Design review of a minibinder against a FixH family protein

A valine on a β-strand of the target, the FixH family protein from Planococcus maritimus, marked the spot where a strand and a helix of this 84-residue minibinder converged. All structures and binding effects described here were computed predictions, not measurements.

Target sequence: MKQIKQIGFIGALLFLGACNAENATDTEVPEIIEADIQLPGEMDPGEEYQLQVAVSQGDEAVTDANEVVFELWNDSEGSDSTQVEADHIGEGIYEISQTFEDSAVYSVQTHVTARSVHIMPKRQFQVGEVTEEQVKKAEENAENQQSRHMDGHEAGGHH

Starting binder sequence: GKYSFEGDDNVIRVVLQREEEVVEYEVLPEPSNNSARAIRLFRQMRERIRQVVEEGKYEDSPENYRRTMQKIQAAILDYKRRLQ

In silico complex, binder last:
């Protein structure tokens, strides 16, 4: 097998300069940087909660992220977002404290800059009891957010 | 999964969604470097990421989701390394 090797009794020279199809076996590819949003199980309006994101590269905690910002908005109403800078509390866990004033469906998106990569995981979650209308509005807004990303390029245009 | 790519000379944005997981990437050109080389490198990264997203969206598996992320991050890191 080493089909590349067997195909390639000749392959030694090609491997010297090739981005070959076999780079998945022996070639060093940087391990993925992951940012995993960790939310409390149930949340009620008016109570303070800790929101966290765990940042890792492979099995290693990333304790020195250059920036970790939580962006939060009410998706049931389509509110403007609020940004909160997180604190590193150890072991690659970055945290904010947050109180949500209304029962609604919210979204959090973390902006994590680490190891030269900017990664923005996003989660939608419920606070308190929500109506079917609130859920439907939040689904609409989530769809529009993805569509807006596909249509809009205006953030930071620099030419 | 739903994967989207958007890009021009000023910004690359990618959204990867698989089941309930959503992750986005955003890359801006280096603001202090407007050289022709920098522009070309950014365009090369943009085209590589576009291809990765296009190829990745036709397989719905956790392994492909992670591989797509890995390839995107590798393209970004390669761009930044070459720019230095």
């Amino acid at each position: 097998m080493k089909q590349i090797k067997q195909i390639g009794f000749i392959g030694a020279l090609l491997f010297l300069g090739a981005c070959n199809a076999e780079n998945a076996t022996d070639t060093e590819v940087p391990e993925i940087i992951e940012a995993d949003i960790q939310l409390p199980g149930e949340m009620d309006p008016g109570e303070e909660y800790q929101l966290q994101v765990a940042v890792s590269q492979g099995d290693e905690a990333v304790t020195d992220a250059n920036e970790v910002v939580f962006e939060l908005w009410n998706d049931s109403e389509g509110s403007d977002s609020t940004q909160v800078e997180a604190d590193h509390i150890g072991e690659g866990i970055y945290e904010i404290s947050q109180t949500f004033e209304d029962s609604a469906v919210y979204s959090v998106q973390t902006h994590v800059t680490a190891r030269s990569v900017h990664i923005m995981p996003k989660r939608q979650f419920q606070v308190g009891e929500v109506t079917e209308e609130q859920v439907k509005k939040a689904e609409e807004n989530a769809e529009n957010q993805q569509s807006r990303h596909m249509d809009g390029h205006e953030a930071g245009g620099h030419h | 999964g739903k994967y989207s790519f958007e890009g021009d000379d000023n910004v690359i944005r990618v959204v990867l969604q698989r089941e309930e997981e959503v992750v986005e990437y955003e890359v801006l050109p280096e603001p202090s470097n407007n050289s022709a080389r920098a522009i070309r490198l950014f365009r090369q990264m943009r085209e590589r990421i576009r291809q990765v997203v296009e190829e990745g969206k036709y397989e719905d598996s956790p392994e492909n989701y992670r591989r797509t992320m890995q390839k995107i991050q590798a393209a970004i890191l390669d761009y930044k390394r070459r720019l230095q």

That valine was Val117. Binder strand 3 ran beside it, making backbone hydrogen bonds to target Met120 and Lys122, while binder helix 2 lay across it and the target stretch from Val29 to Glu34. Each trial made one substitution in the parent, meaning the best design at that point.

The first trial, Gln73Met, replaced a helix 2 glutamine that hydrogen-bonded to the backbone of target Ile33 and rested against Ile33 and Val117. The substitution was predicted to weaken binding greatly. Methionine touched target Pro30, Ile32 and Val117 in a shifted pose that also brought binder Ala74 against Pro30. The added nonpolar contact apparently could not make up for the lost hydrogen bond.

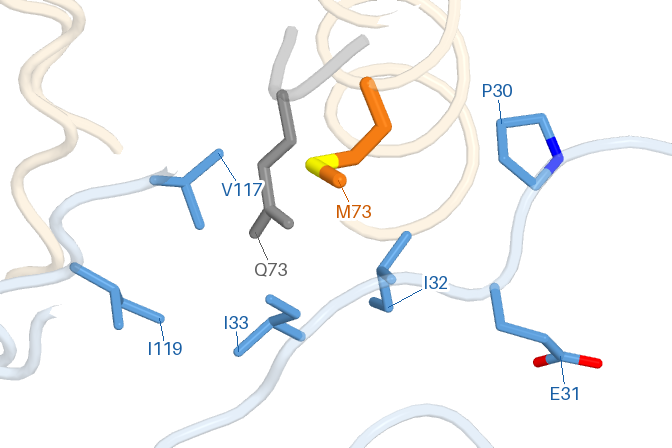
Gln73Met, with the old side chain in gray, the new one in orange, and target residues including Pro30, Ile32, Ile33 and Val117 in blue. Only one of the repeated predictions is pictured each time, with dashes for its possible hydrogen bonds; the text counts only contacts that most of the models share.

Asp9Asn removed the charge from a binder loop residue that had no lasting contact with the target. Set against the parent, the variant was about equal in predicted binding and was not kept. The pose moved, but asparagine also stayed unengaged, suggesting that this charge mattered little.

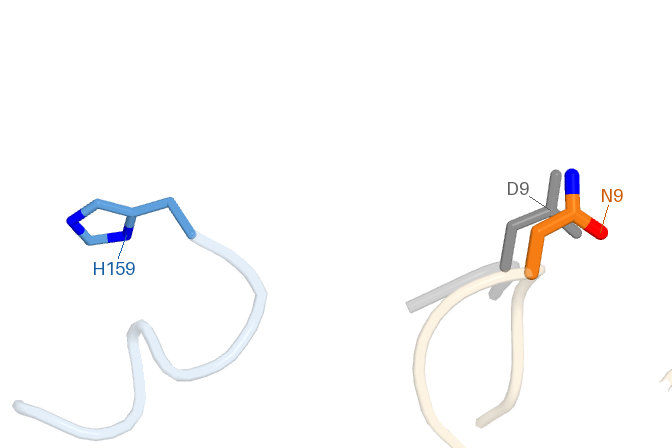
Asp9Asn, shown with target His159.

Gln73Ala cut back to a methyl group the side chain that reached target Ile33 and Val117. The variant showed a large loss of predicted affinity, and it could not be placed reliably on the target. Alanine has neither the reach nor the amide of glutamine, which probably left helix 2 poorly anchored.

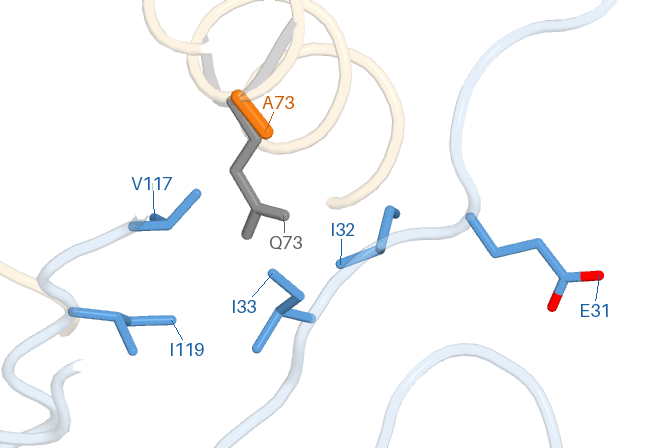
Gln73Ala overlaid on the parent's pose, with target Ile32, Ile33 and Val117.

Leu28Pro changed a residue in the loop after binder strand 3 that only grazed target Ala155. The prediction was sharply reduced binding. Proline made no persistent contact, and the binder moved so that its Glu26 hydrogen-bonded to target His118 while its Lys80 left target Ser116. Proline's restricted backbone may have reshaped the loop and disturbed the fit.

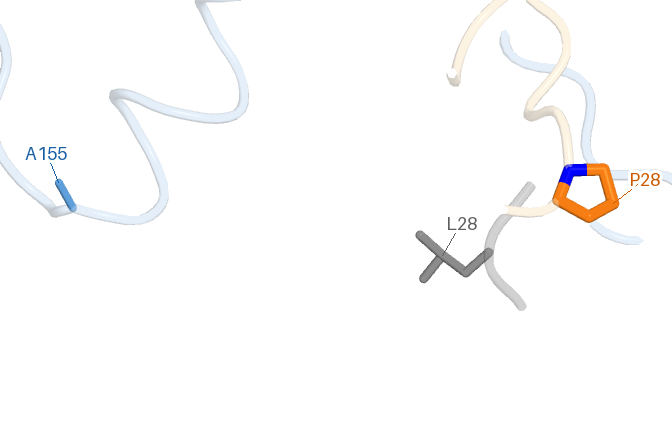
Leu28Pro, shown with target Ala155.

Gln73Trp put a bulky ring in place of the amide that bonded to the backbone of target Ile33. This was predicted to weaken binding severely, and no dependable bound arrangement emerged. The rigid indole probably could not fit beside target Ile33 and Val117 while reproducing glutamine's hydrogen bond.

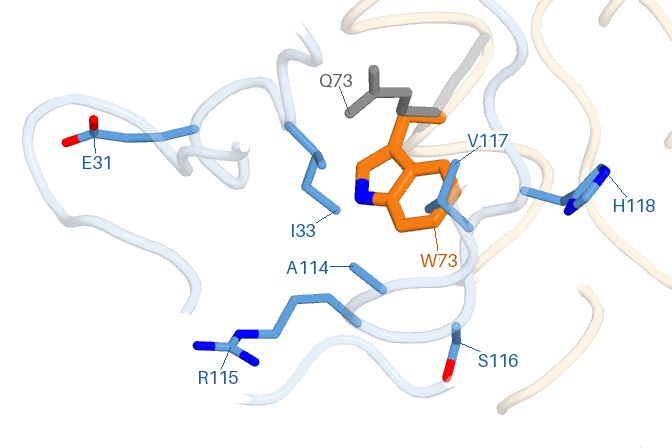
Gln73Trp overlaid on the parent's pose, with target Ile33, Ser116 and Val117.

Glu24Gly removed a strand 3 side chain that hydrogen-bonded to target Gln109, formed a salt bridge with Lys122 and lay against Met120. Compared with the parent, the variant was superior in predicted binding, and it became the new parent. Glycine retained only the backbone pairing with Met120, but the pose shifted, bringing binder Arg13 against target Asp151 and binder Val15 against target Met150. Removing the glutamate may have let that target helix settle against the binder's sheet, outweighing the lost polar contacts.

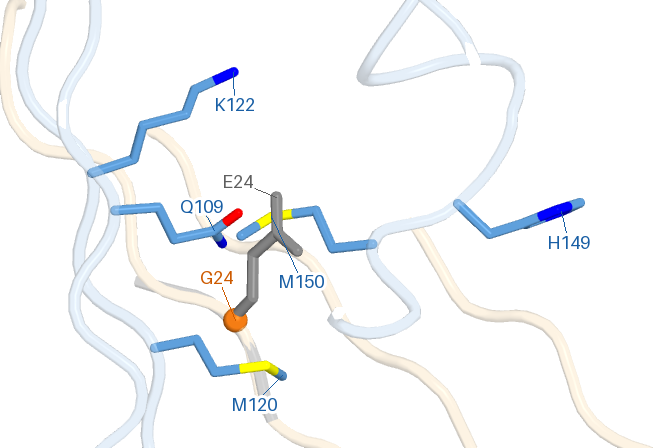
Glu24Gly, shown with target Gln109, Met120, Lys122 and Met150.

Val22Ile enlarged a strand 3 residue that paired with the backbone of target Lys122 and packed against it. The result was a large drop in predicted affinity. Isoleucine made the same interactions, so the contacts did not explain the loss.

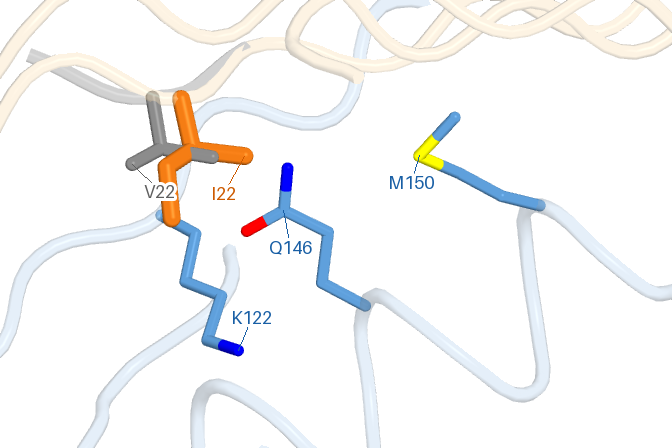
Val22Ile, shown with target Lys122, Gln146 and Met150.

Glu21Tyr placed an aromatic ring at the neighbouring strand 3 position, where glutamate had no stable partner on the target. The predicted call was essentially no change in binding, and the parent stayed. Tyrosine found no partner either, consistent with a position outside the interface.

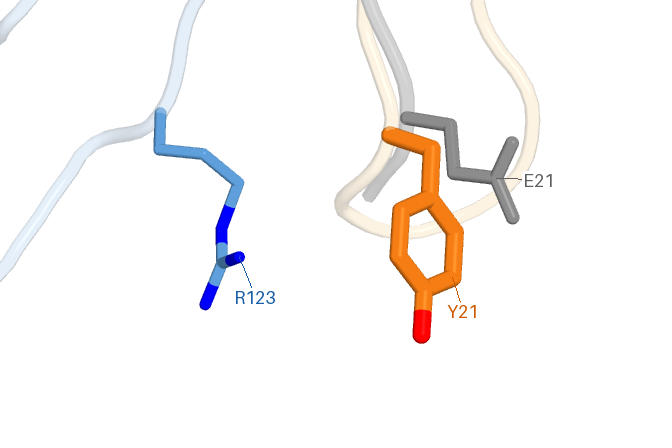
Glu21Tyr, shown with target Arg123.

Arg13Lys altered a strand 2 residue that lay against target Met150 and Asp151, hydrogen-bonding to the backbone of the former and forming a salt bridge with the latter. The substitution left predicted binding about as it was and was not adopted. Lysine kept only the packing against Met150, so arginine's polar contacts seemed to add little, perhaps because water competed for them.

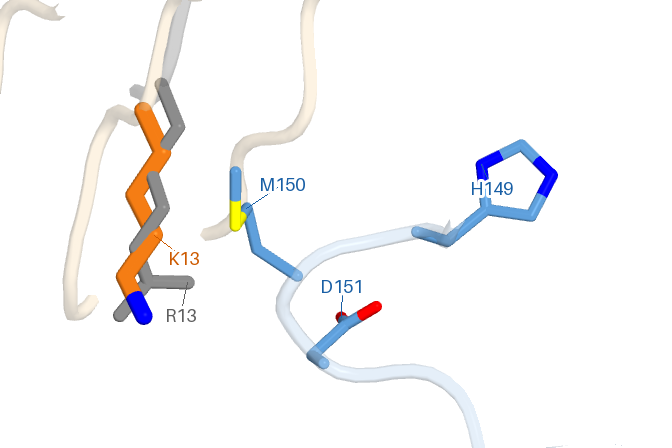
Arg13Lys, shown with target His149, Met150 and Asp151.

Leu77Ala shortened a helix 2 side chain that sat against target Pro30 and Val117. Next to the parent, the variant was far inferior in modelled binding, and its position on the target was uncertain. A methyl group was probably too small to cover this nonpolar patch.

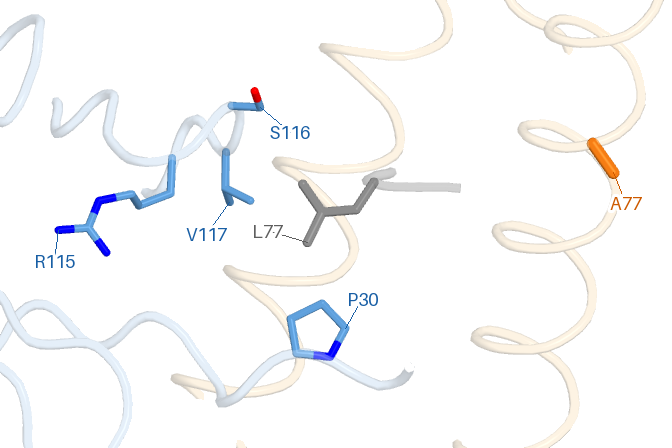
Leu77Ala overlaid on the parent's pose, with target Pro30 and Val117.

Tyr25Ile exchanged the strand 3 ring that covered target Val117 and Ile119 for a branched aliphatic group. Predicted affinity fell. Isoleucine merely brushed target His118, Ile119 and Met120, and binder Leu77 lost contact with Val117. Hydrophobicity alone seemed insufficient without the reach and broad face of the ring.

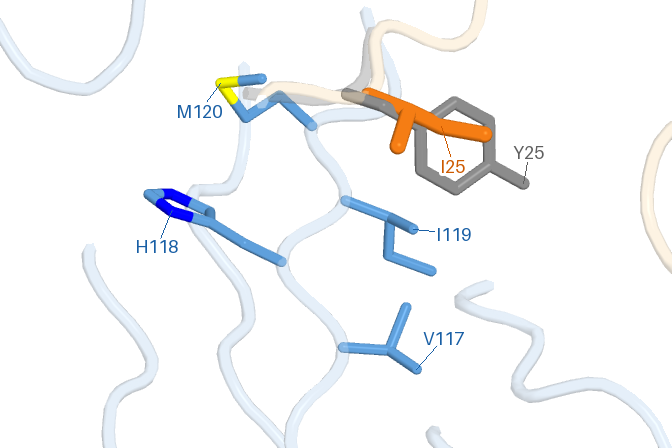
Tyr25Ile, shown with target Val117, His118, Ile119 and Met120.

Leu77Gln put a polar side chain of similar size where leucine met target Pro30 and Val117. The prediction was much weaker binding, with no well-defined complex. An amide on this patch would probably have given up water without gaining hydrogen bonds in return.

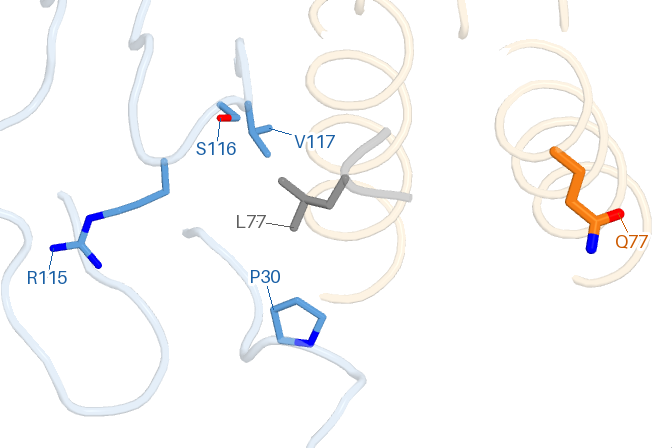
Leu77Gln overlaid on the parent's pose, with target Pro30 and Val117.

Glu26Gln neutralized a strand 3 glutamate that touched target Asp151. The substitution was predicted to weaken binding greatly, and the variant had no reliable placement. The parent's contacts did not account for this, since removing a negative charge beside an aspartate would ordinarily be expected to ease repulsion.

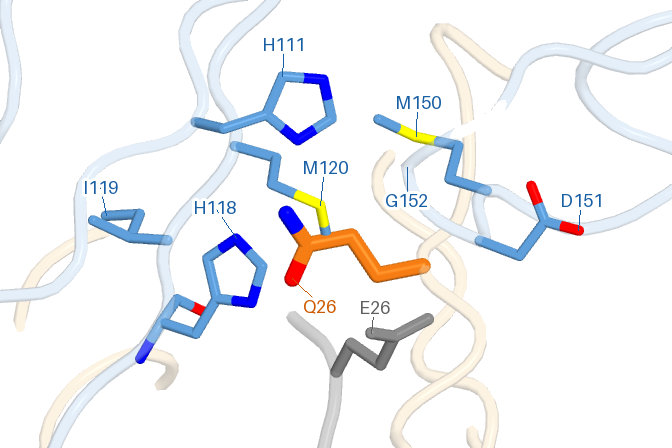
Glu26Gln overlaid on the parent's pose, with target His111, His118, Met120 and Asp151.

Tyr25Arg replaced the ring lying on target Val117 and Ile119 with a long, charged side chain. Against the parent, its computed binding was far inferior, and no trustworthy pose was found. Arginine likely sacrificed the ring's packing while bringing a charge onto a hydrophobic surface.

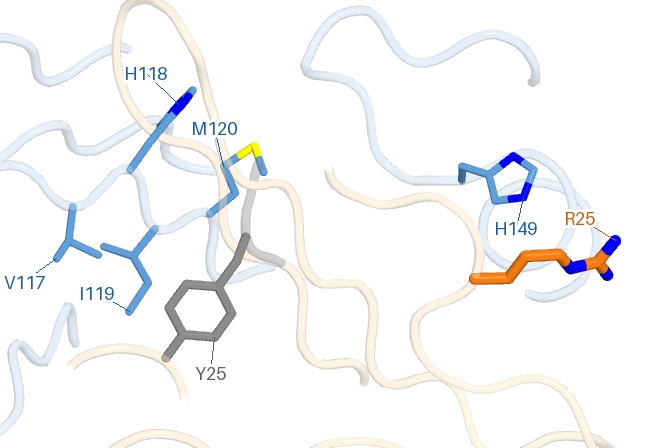
Tyr25Arg overlaid on the parent's pose, with target Val117 and Ile119.

Leu77Val introduced a smaller, β-branched side chain at the helix 2 contact with target Pro30 and Val117. The variant gained predicted affinity and became the parent, with Gly24 carried along. Valine stayed against Pro30 but no longer reached Val117. The contacts alone did not explain the gain, although a compact hydrophobe may have seated the helix more comfortably while supplying nonpolar surface that alanine and glutamine lacked.

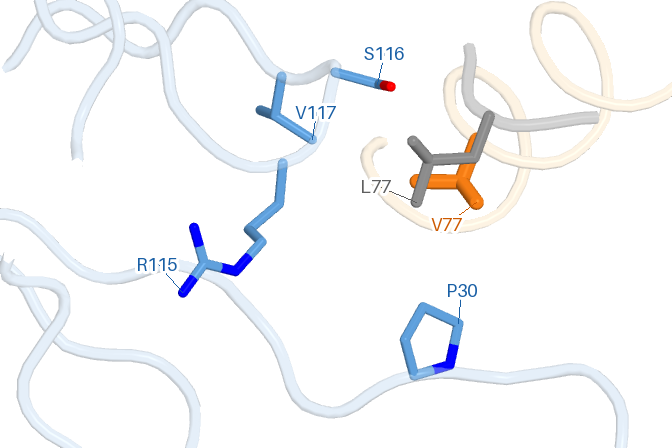
Leu77Val, shown with target Pro30, Ser116 and Val117.

Arg13Tyr changed the strand 2 arginine, which in this parent leaned on target His149 and hydrogen-bonded to its backbone. The predicted call was no appreciable effect on binding, so arginine remained. Tyrosine only skimmed target Met150 and Asp151. As with lysine, the result suggested that little depended on arginine's particular contacts.

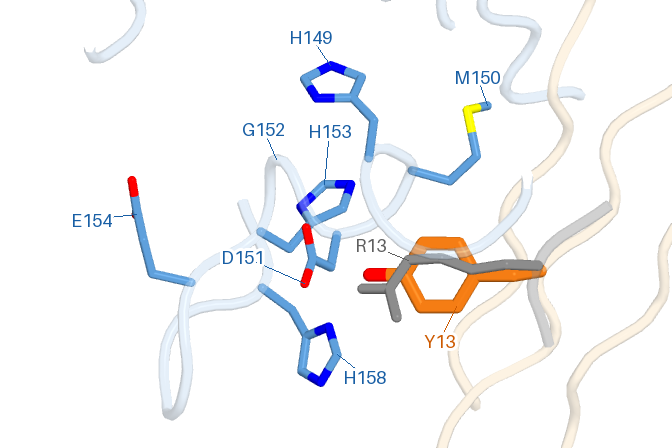
Arg13Tyr, shown with target His149, Met150 and Asp151.

Val23Thr swapped a methyl for a hydroxyl in the strand 3 side chain nestled against target Ile119 and Pro121. It was predicted to weaken binding severely. Threonine made only glancing contact with Pro121 and Lys122, the pose moved, and binder Gln70 came away from target Ile32. Because the shape hardly changed, polarity at a nonpolar contact was the likely cause.

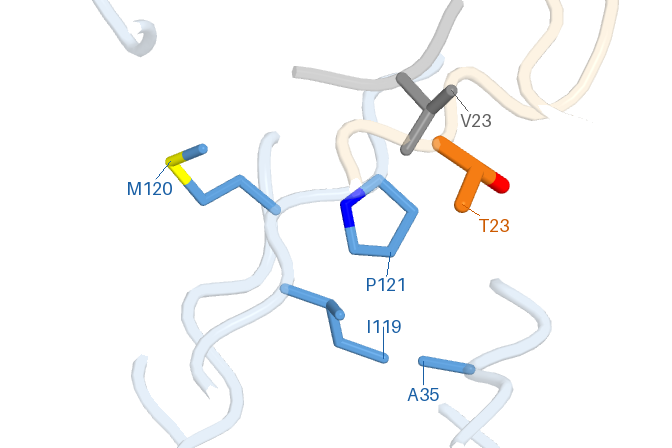
Val23Thr, shown with target Ala35, Ile119 and Pro121.

The best design overall combined Glu24Gly and Leu77Val. Its predicted binding was far better than that of the starting design, and its interface was modelled with confidence.

Final binder sequence: GKYSFEGDDNVIRVVLQREEEVVGYEVLPEPSNNSARAIRLFRQMRERIRQVVEEGKYEDSPENYRRTMQKIQAAIVDYKRRLQ

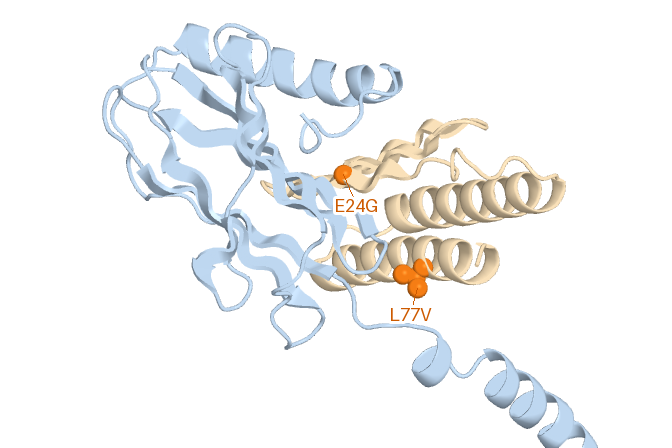
The whole final complex, with the target in pale blue, the binder in pale orange, and the Glu24Gly and Leu77Val sites as orange spheres.

Taken together, the predictions favored a binder strand paired with target Lys122 and Met120 through the backbones of positions 22 and 24. On that strand they preferred valine to isoleucine at 22, a nonpolar valine at 23 against target Ile119 and Pro121, glycine to glutamate at 24, and an aromatic tyrosine at 25 over target Val117 and Ile119. On helix 2 they favored glutamine at 73, hydrogen-bonded to the backbone of target Ile33, and a compact hydrophobe at 77 against target Pro30, with valine the best of those tried.

The predictions disfavored polar or charged replacements at binder positions 23, 25 and 77, alanine at 77, and the exchange of Gln73 for a nonpolar residue, whether small or large. They also argued for retaining Glu26 and avoiding proline at 28, for less clear reasons. Binder positions 9, 13 and 21 tolerated the substitutions tried but offered no predicted gain.